# Nanobody substitutions against plethodontid modulating factor

The target was a Sordariales protein annotated as plethodontid modulating factor, or possibly one domain of it.

Target sequence: MAKFLALLLTTAAALGLVQAQCPANAVLCGTTIVDTLQCAPEGSLVFITPAGNDPRNCAFHTNEDGLPQGRGAFCCAEGRCFQNGLQASCD

Starting nanobody (VHH) sequence: EVQLVESGGGLVQPGGSLRLSCAASGRDISFDYFGWFRQAPGQEREFVALIRADGSRTDYSDSAKGRFTISRDNAKNTVYLQMNSLKPEDTGVYFCAAKNDDADDTDYWGQGTQVTVSS

In silico complex, binder last:
């Protein structure tokens, strides 16, 4: 929990120091990953997104290293992926 | 059956350049995206670059931006990764990937080509 506040320091890493990973062992909406946390590029999500879906409308599990995974990914209607802490759901 | 074959890897000094190629072979399958990934020993495979097959979109990891360029030659059914200003941390096996957005989540991956940046 508290160690995931350190990932908000990813803005400092975006200054070209060290690229931070997403929170580990979480379920994150694509909008959370790309827009809010900026912890992975959208292109990296394209290859793990269920066919025919926009990554931003999908939720992805992250592994122990904070890497988004395709396993268990699920997609919501446009604009309907809701992030609540480290859990995501379709609204 | 489709196979992706990477080439162009090798040993290079820091600051040097390499151009990787990925040739698709096998049956006629239309791909929507091509990408490059890399993997260093003991680490997970990491995204490097993506290109949409029609050329309308490219995307790069933060570590690749400004140094690497992904491109495609439709006539040769080949995807390239031009890597400039190479650093020791770029060392790893580079994999080409292709995705067909109309099929089930089946991705195609090459066997990889080794890139070593010696310091």

The site centred on a helical stretch of the target containing E42, G43, S44, V46 and F47, together with the following loop from T49 to N53. Numbering ran sequentially along each chain and followed no antibody scheme.

All structures and binding effects described here were predicted in silico, and none was measured. Each variant was built on the best design so far, the current lead, and compared with it. The starting nanobody, which had no reliable pose on the target, was the first lead.

## Y33S, F34H, G35T and R57T

The first variant combined Y33S, F34H and G35T in CDR1 with R57T in CDR2. Without a settled starting pose, no contacts could be assigned to the original residues. The variant underperformed the current lead in silico and was dropped. Its own placement was also uncertain, and no individual substitution could be blamed.

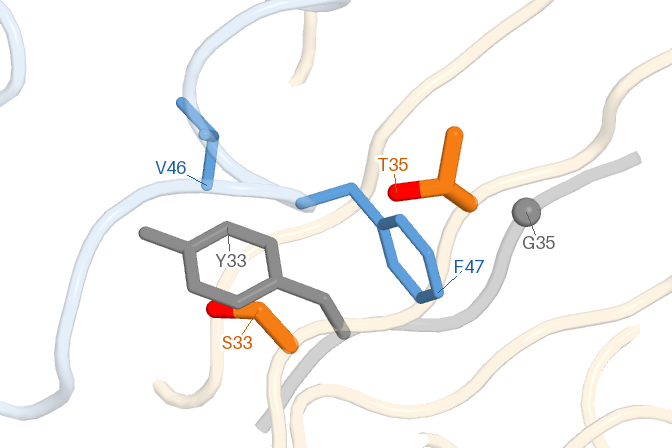
Binder substitutions Y33S and G35T near target V46 and F47, with old side chains in gray, new ones in orange and target residues in blue. In every panel, a dashed line is a polar contact in that particular model; the text goes by what most predictions agree on, which may be fewer bonds.

## L50W

L50W replaced a CDR2 leucine, whose contacts were still undefined, with the much bulkier tryptophan. In silico, it underperformed the starting design, which remained the lead. No dependable pose emerged to explain the loss.

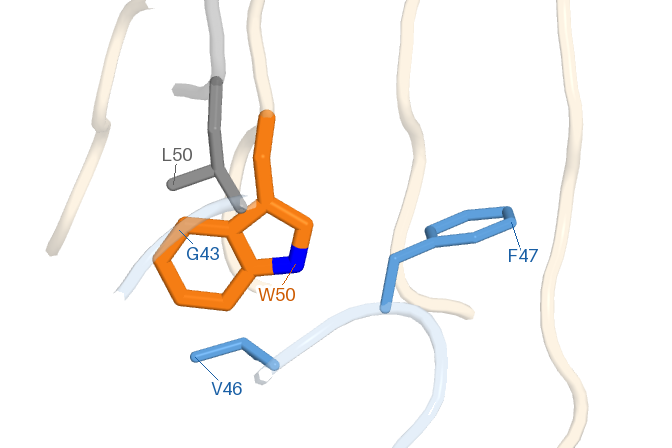
Binder L50W beside target G43, V46 and F47.

## D107S

In CDR3, D107S exchanged an aspartate with no assignable partner for a small, neutral serine. The variant was about level with the current lead in silico and was not kept. Its pose stayed unresolved, and removing the negative charge was apparently not enough to help.

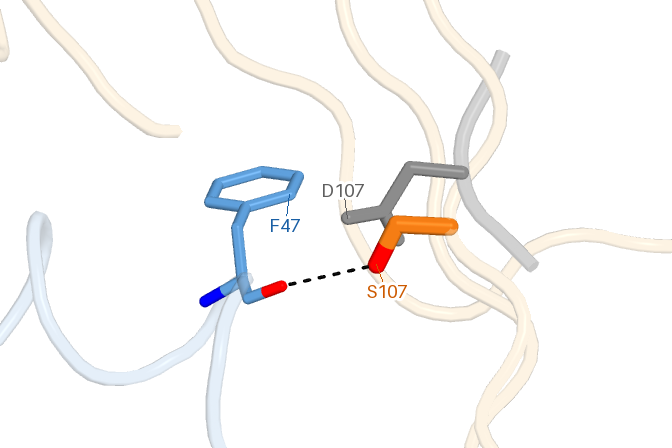
Binder D107S near target F47.

## D107N

D107N turned the same aspartate into asparagine, a neutral residue of nearly identical shape. This variant outperformed the current lead in silico and replaced it.

The nanobody now adopted a well-defined pose, in which N107 hydrogen-bonded to the backbone of target F47 and packed against that residue. An amide can donate a hydrogen bond where a carboxylate cannot. Since serine had not helped, the gain probably depended on asparagine's reach and geometry as well as its neutrality.

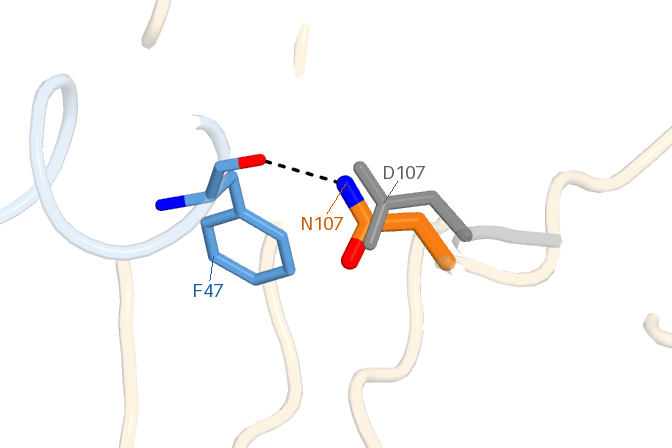
Binder D107N near target F47.

## K99S

K99S shortened a CDR3 lysine that hydrogen-bonded to the backbone of target V46 and T49 and lay against target V46 and F47. The variant underperformed in silico, so the lead kept K99. With serine, the complex could no longer be placed reliably. Lysine offers a long hydrocarbon stem for packing and an amine suited to backbone carbonyls, and serine was probably too short to do either job.

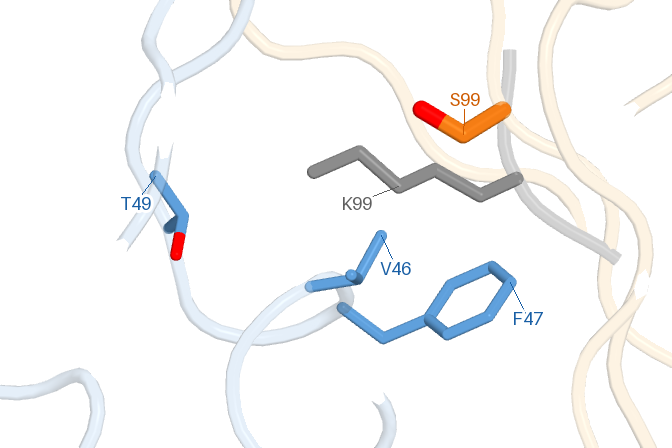
Binder K99S with target V46, F47 and T49.

## R57K

Binder R57 in CDR2 rested against target E42 and formed a salt bridge with it. The charge-conserving substitution R57K outperformed the current lead in silico and was carried forward.

K57 kept the salt bridge, although it lost the packing and sat near the like charge of target R56. Nearby, binder D59 gained a hydrogen bond to the backbone of target E42. The slimmer lysine may have let CDR2 settle more favorably against the start of the helix.

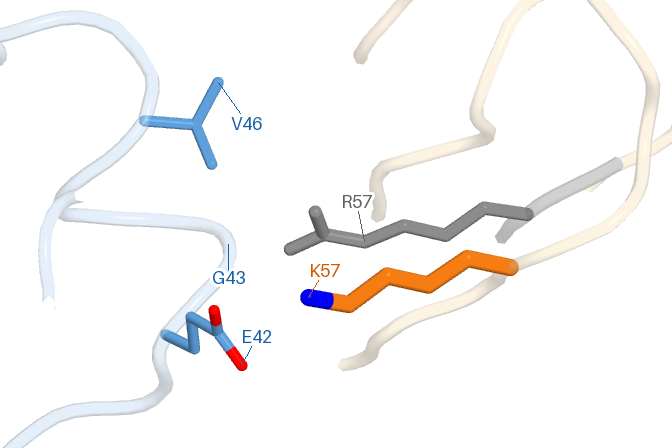
Binder R57K with target E42, G43 and V46.

## K99V

K99V put a branched, nonpolar side chain in place of the binder lysine, which still touched target V46 and F47 and bonded to the V46 and T49 backbone. It underperformed in silico by a wide margin and was discarded. No reliable pose remained. Together with the serine result, this suggested that a short side chain, polar or hydrophobic, could not stand in for the long hydrogen-bond donor.

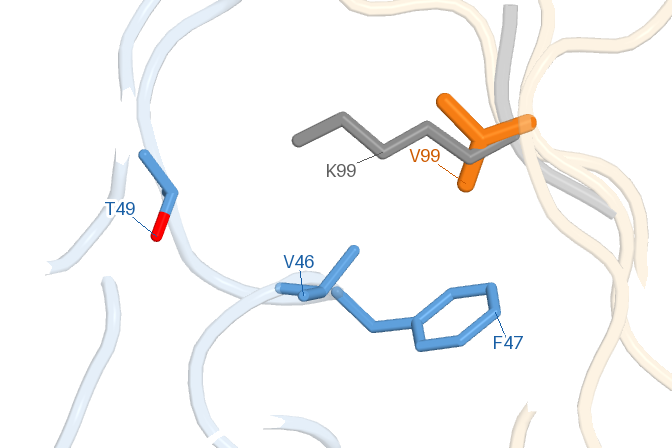
Binder K99V overlaid on the earlier design's pose, with target V46, F47 and T49.

## D105Y

D105Y introduced an aromatic ring at a CDR3 position that only grazed target A51. The current lead outperformed this variant in silico, and D105 stayed. The tyrosine did pack against target I48, so the contacts did not explain the loss. An added hydrophobic contact was no guarantee of a better design.

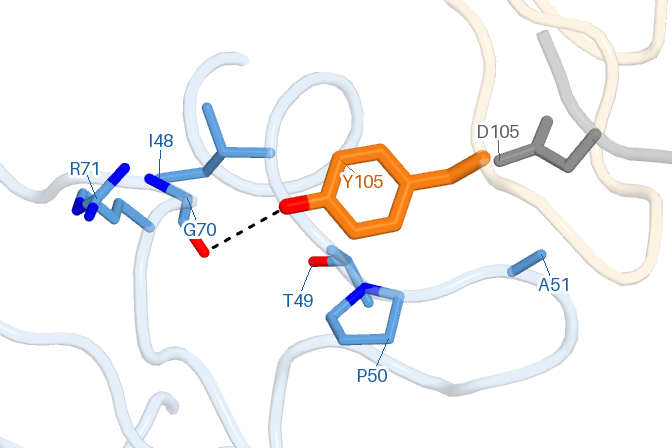
Binder D105Y with target I48, T49, P50, A51, G70 and R71.

## Y33M

Binder Y33 in CDR1 leaned on target V46, and Y33M swapped its ring for a flexible thioether chain. The variant underperformed heavily in silico and was not retained. Its position on the target became uncertain. Because methionine is also hydrophobic, the site seemed to need something more particular to tyrosine, perhaps its flat, rigid face.

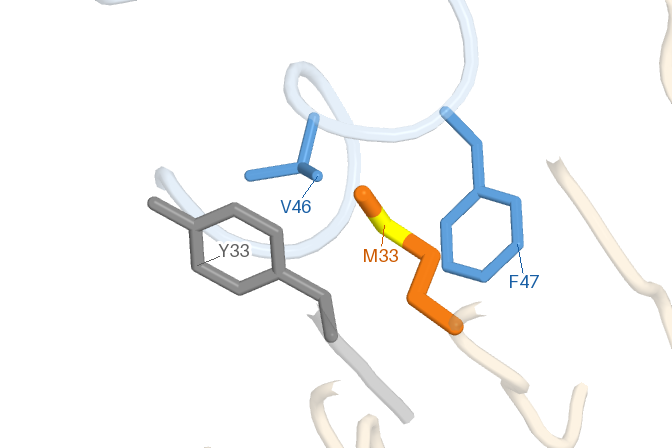
Binder Y33M beside target V46 and F47.

## L50V

L50V trimmed one carbon from the CDR2 leucine, which in the current lead contacted target G43, V46 and F47. In silico the smaller residue outperformed the larger, giving a new lead.

V50 still touched target G43 and F47 but no longer reached V46, while binder D101 gained packing against target G52. Target G43 has no side chain and permits a close approach, so less bulk opposite it may have improved the overall seating. That reading also fitted the earlier loss with tryptophan.

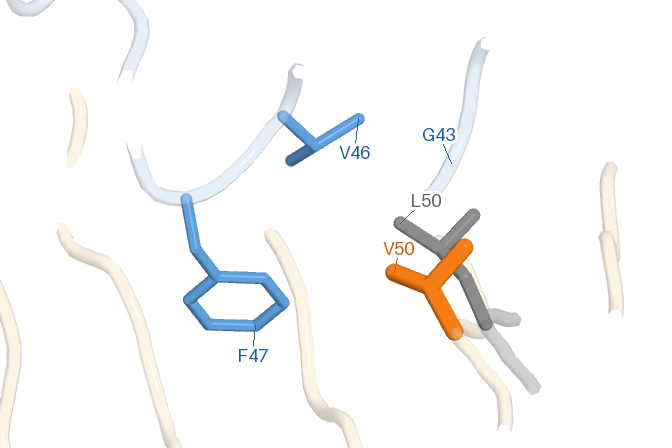
Binder L50V beside target G43, V46 and F47.

## D101E

D101E added a methylene to a CDR3 aspartate that packed against target G52 and hydrogen-bonded to its backbone. The result was a large underperformance in silico, and the lead kept D101.

E101 showed only a backbone-to-backbone hydrogen bond with target G52, having lost the side-chain bond and the packing. The charge was unchanged, so length was the likely problem: glutamate probably carried its carboxylate beyond the spot where the target loop could bond to it.

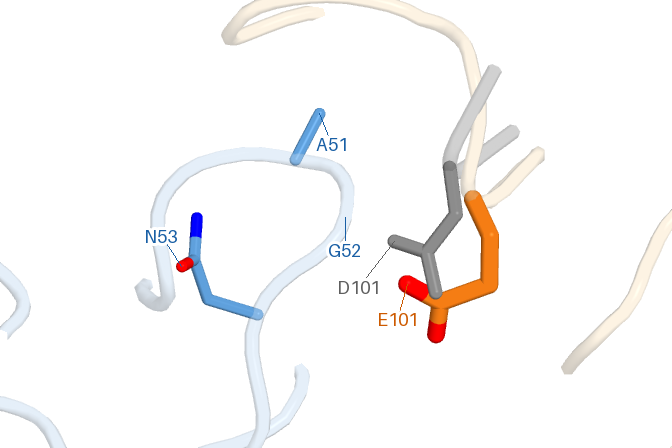
Binder D101E with target A51, G52 and N53.

## I29V and A97G

This variant paired I29V in CDR1 with A97G at the base of CDR3. I29 had no persistent target contact, whereas A97 packed against target F47. The pair outperformed the current lead in silico, and both substitutions were kept.

V29 remained out of contact, and G97 only brushed target F47. Binder W109 now packed against that phenylalanine, while binder V50 ceased to. Removing the alanine methyl may have made room for the aromatic rings to meet, but neither substitution was tested alone.

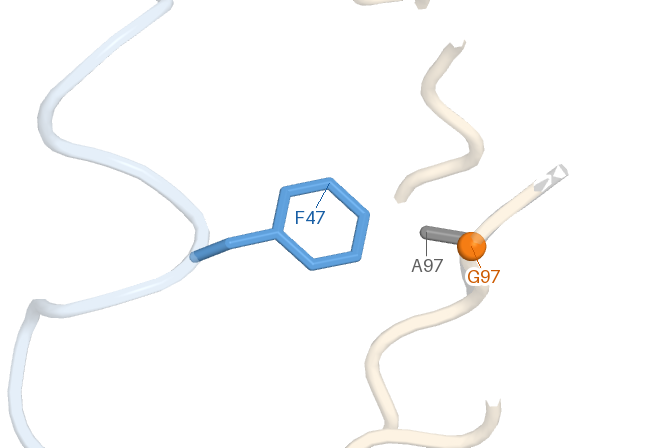
Binder A97G next to target F47.

## D104P

Binder D104 in CDR3 made only glancing contact with target A51. Replacing it with proline, D104P, gave a variant that underperformed in silico and was set aside. P104 touched target A51 just as lightly, but neighboring binder D105 lost its packing there. Proline's restricted backbone may have bent the loop unfavorably.

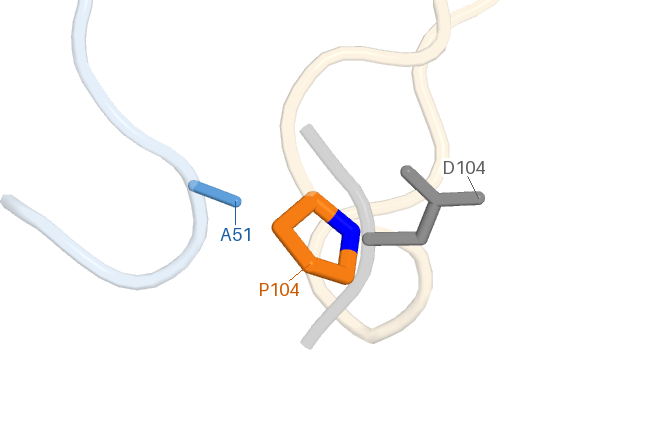
Binder D104P near target A51.

## R52K

R52K exchanged one basic residue for another at a CDR2 position with no lasting target contact. Variant and lead performed about equally in silico, so the lead was unchanged. The lysine did not engage the target either, consistent with a tolerant position outside the interface.

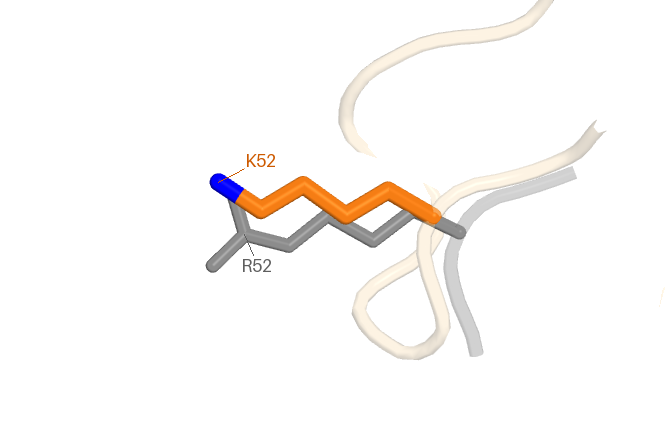
Binder R52K, with no target residue close enough to be drawn.

## F31I, R52K, D102T and T106G

This variant combined F31I in CDR1, R52K in CDR2, and D102T and T106G in CDR3. Of the original residues, only D102 reached the target, skimming A51. The combination outperformed the current lead in silico, and all four substitutions were carried forward.

T102 still skimmed target A51, and the other three formed no stable contacts. Binder D105 and N107 lost their packing against target A51 and F47, respectively, so the contacts did not account for the gain. A change in loop shape was possible, but no substitution could be credited, and R52K alone had been neutral.

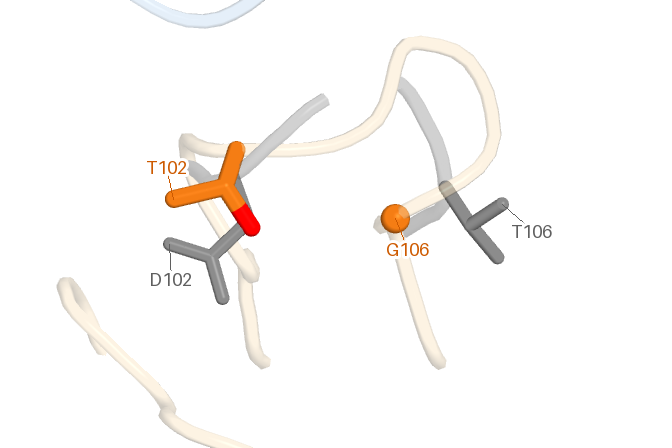
Binder D102T and T106G, with no target residue close enough to be drawn.

## V50L, G97A, K99R and T102S

Two reversions, V50L and G97A, were joined by K99R and T102S. In the current lead, binder V50 touched target G43, while G97 and T102 grazed target F47 and A51, respectively. Binder K99 retained its contacts with target V46, F47 and T49. In silico, the variant underperformed, and none of its substitutions was kept.

L50 regained packing against target V46 and F47, and A97 against target F47. R99 reproduced the lysine's contacts, and S102 those of threonine. However, binder W109 no longer packed against target F47, and binder D101 lost its side-chain hydrogen bond to target G52. The added bulk may have displaced more valuable interactions, although the individual effects could not be separated.

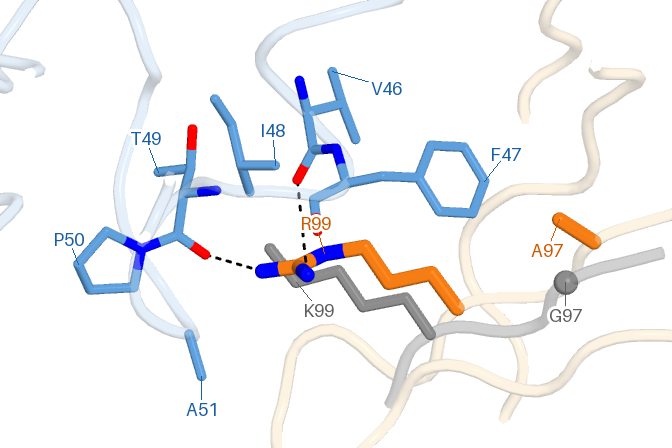
Binder K99R and G97A with target V46, F47, I48, T49, P50 and A51.

## Y33T

Y33T placed a small hydroxyl-bearing residue where the CDR1 tyrosine now covered both target V46 and F47. It underperformed the current lead severely in silico, and Y33 was retained.

T33 touched only target F47. Hydrogen bonds to the target backbone were also lost across the site, from binder D59 to E42, binder K99 to V46 and binder D101 to G52. Alongside the methionine result, this suggested that the ring helped hold the whole interface in register.

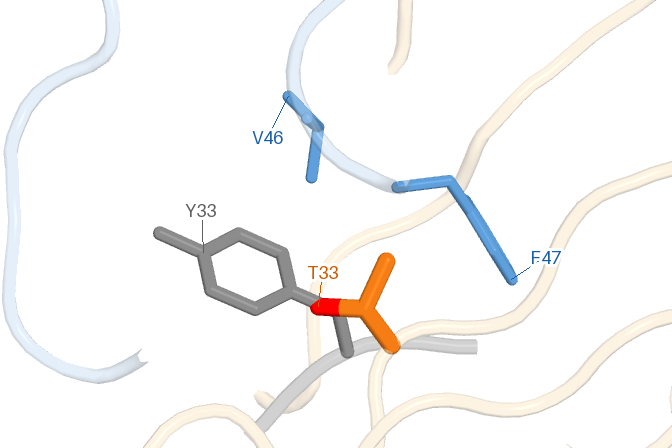
Binder Y33T beside target V46 and F47.

## V50P

V50P substituted proline for the CDR2 valine that sat against target G43. The current lead far outperformed this variant in silico and stayed in place. No trustworthy pose was found. Proline is close to valine in size but lacks a backbone NH and fits strands poorly, so it may have distorted the strand supporting CDR2.

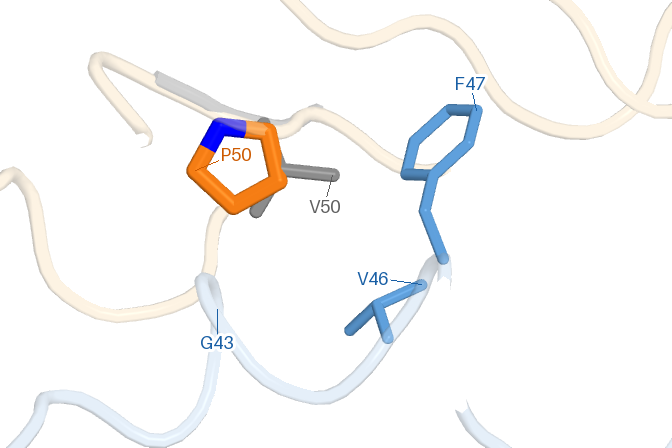
Binder V50P overlaid on the earlier design's pose, with target G43, V46 and F47.

## The final design and the target's preferences

The best design overall was the lead established by F31I, R52K, D102T and T106G, which also carried D107N, R57K, L50V, I29V and A97G. It far outperformed the starting nanobody in silico and had a confidently predicted interface.

Final sequence: EVQLVESGGGLVQPGGSLRLSCAASGRDVSIDYFGWFRQAPGQEREFVAVIKADGSKTDYSDSAKGRFTISRDNAKNTVYLQMNSLKPEDTGVYFCGAKNDTADDGNYWGQGTQVTVSS

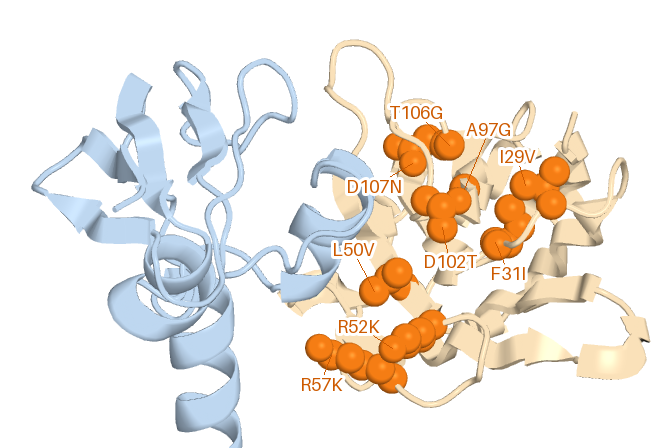
The whole final complex, with the target in pale blue, the binder in pale orange and side chains that differ from the start as orange spheres.

The predictions favored a largely aromatic surface around the target's hydrophobic V46 and F47. Binder Y33 covered both, and framework residues F37 and W109 met target F47. The binder's own F47 lay against target P41, G43 and S44, although these framework positions were never varied. Compact residues suited the space alongside: valine at binder position 50 and, with less certainty, glycine at 97.

Around that core, the predictions favored polar side chains of a length that matched the target backbone. These were binder K99 for target V46 and T49, binder D101 for target G52, and binder N107 for target F47. At the start of the helix, binder D59 bonded to the backbone of target E42 and G43, and lysine was preferred over arginine at binder position 57 for the salt bridge to E42.

The predictions disfavored removing the ring at binder position 33, shortening the side chain at 99 and lengthening the one at 101. They also went against tryptophan at 50, tyrosine at 105 and proline at 50 or 104. Overall, they favored preserving the aromatic packing and backbone hydrogen bonds over adding bulk to gain new contacts.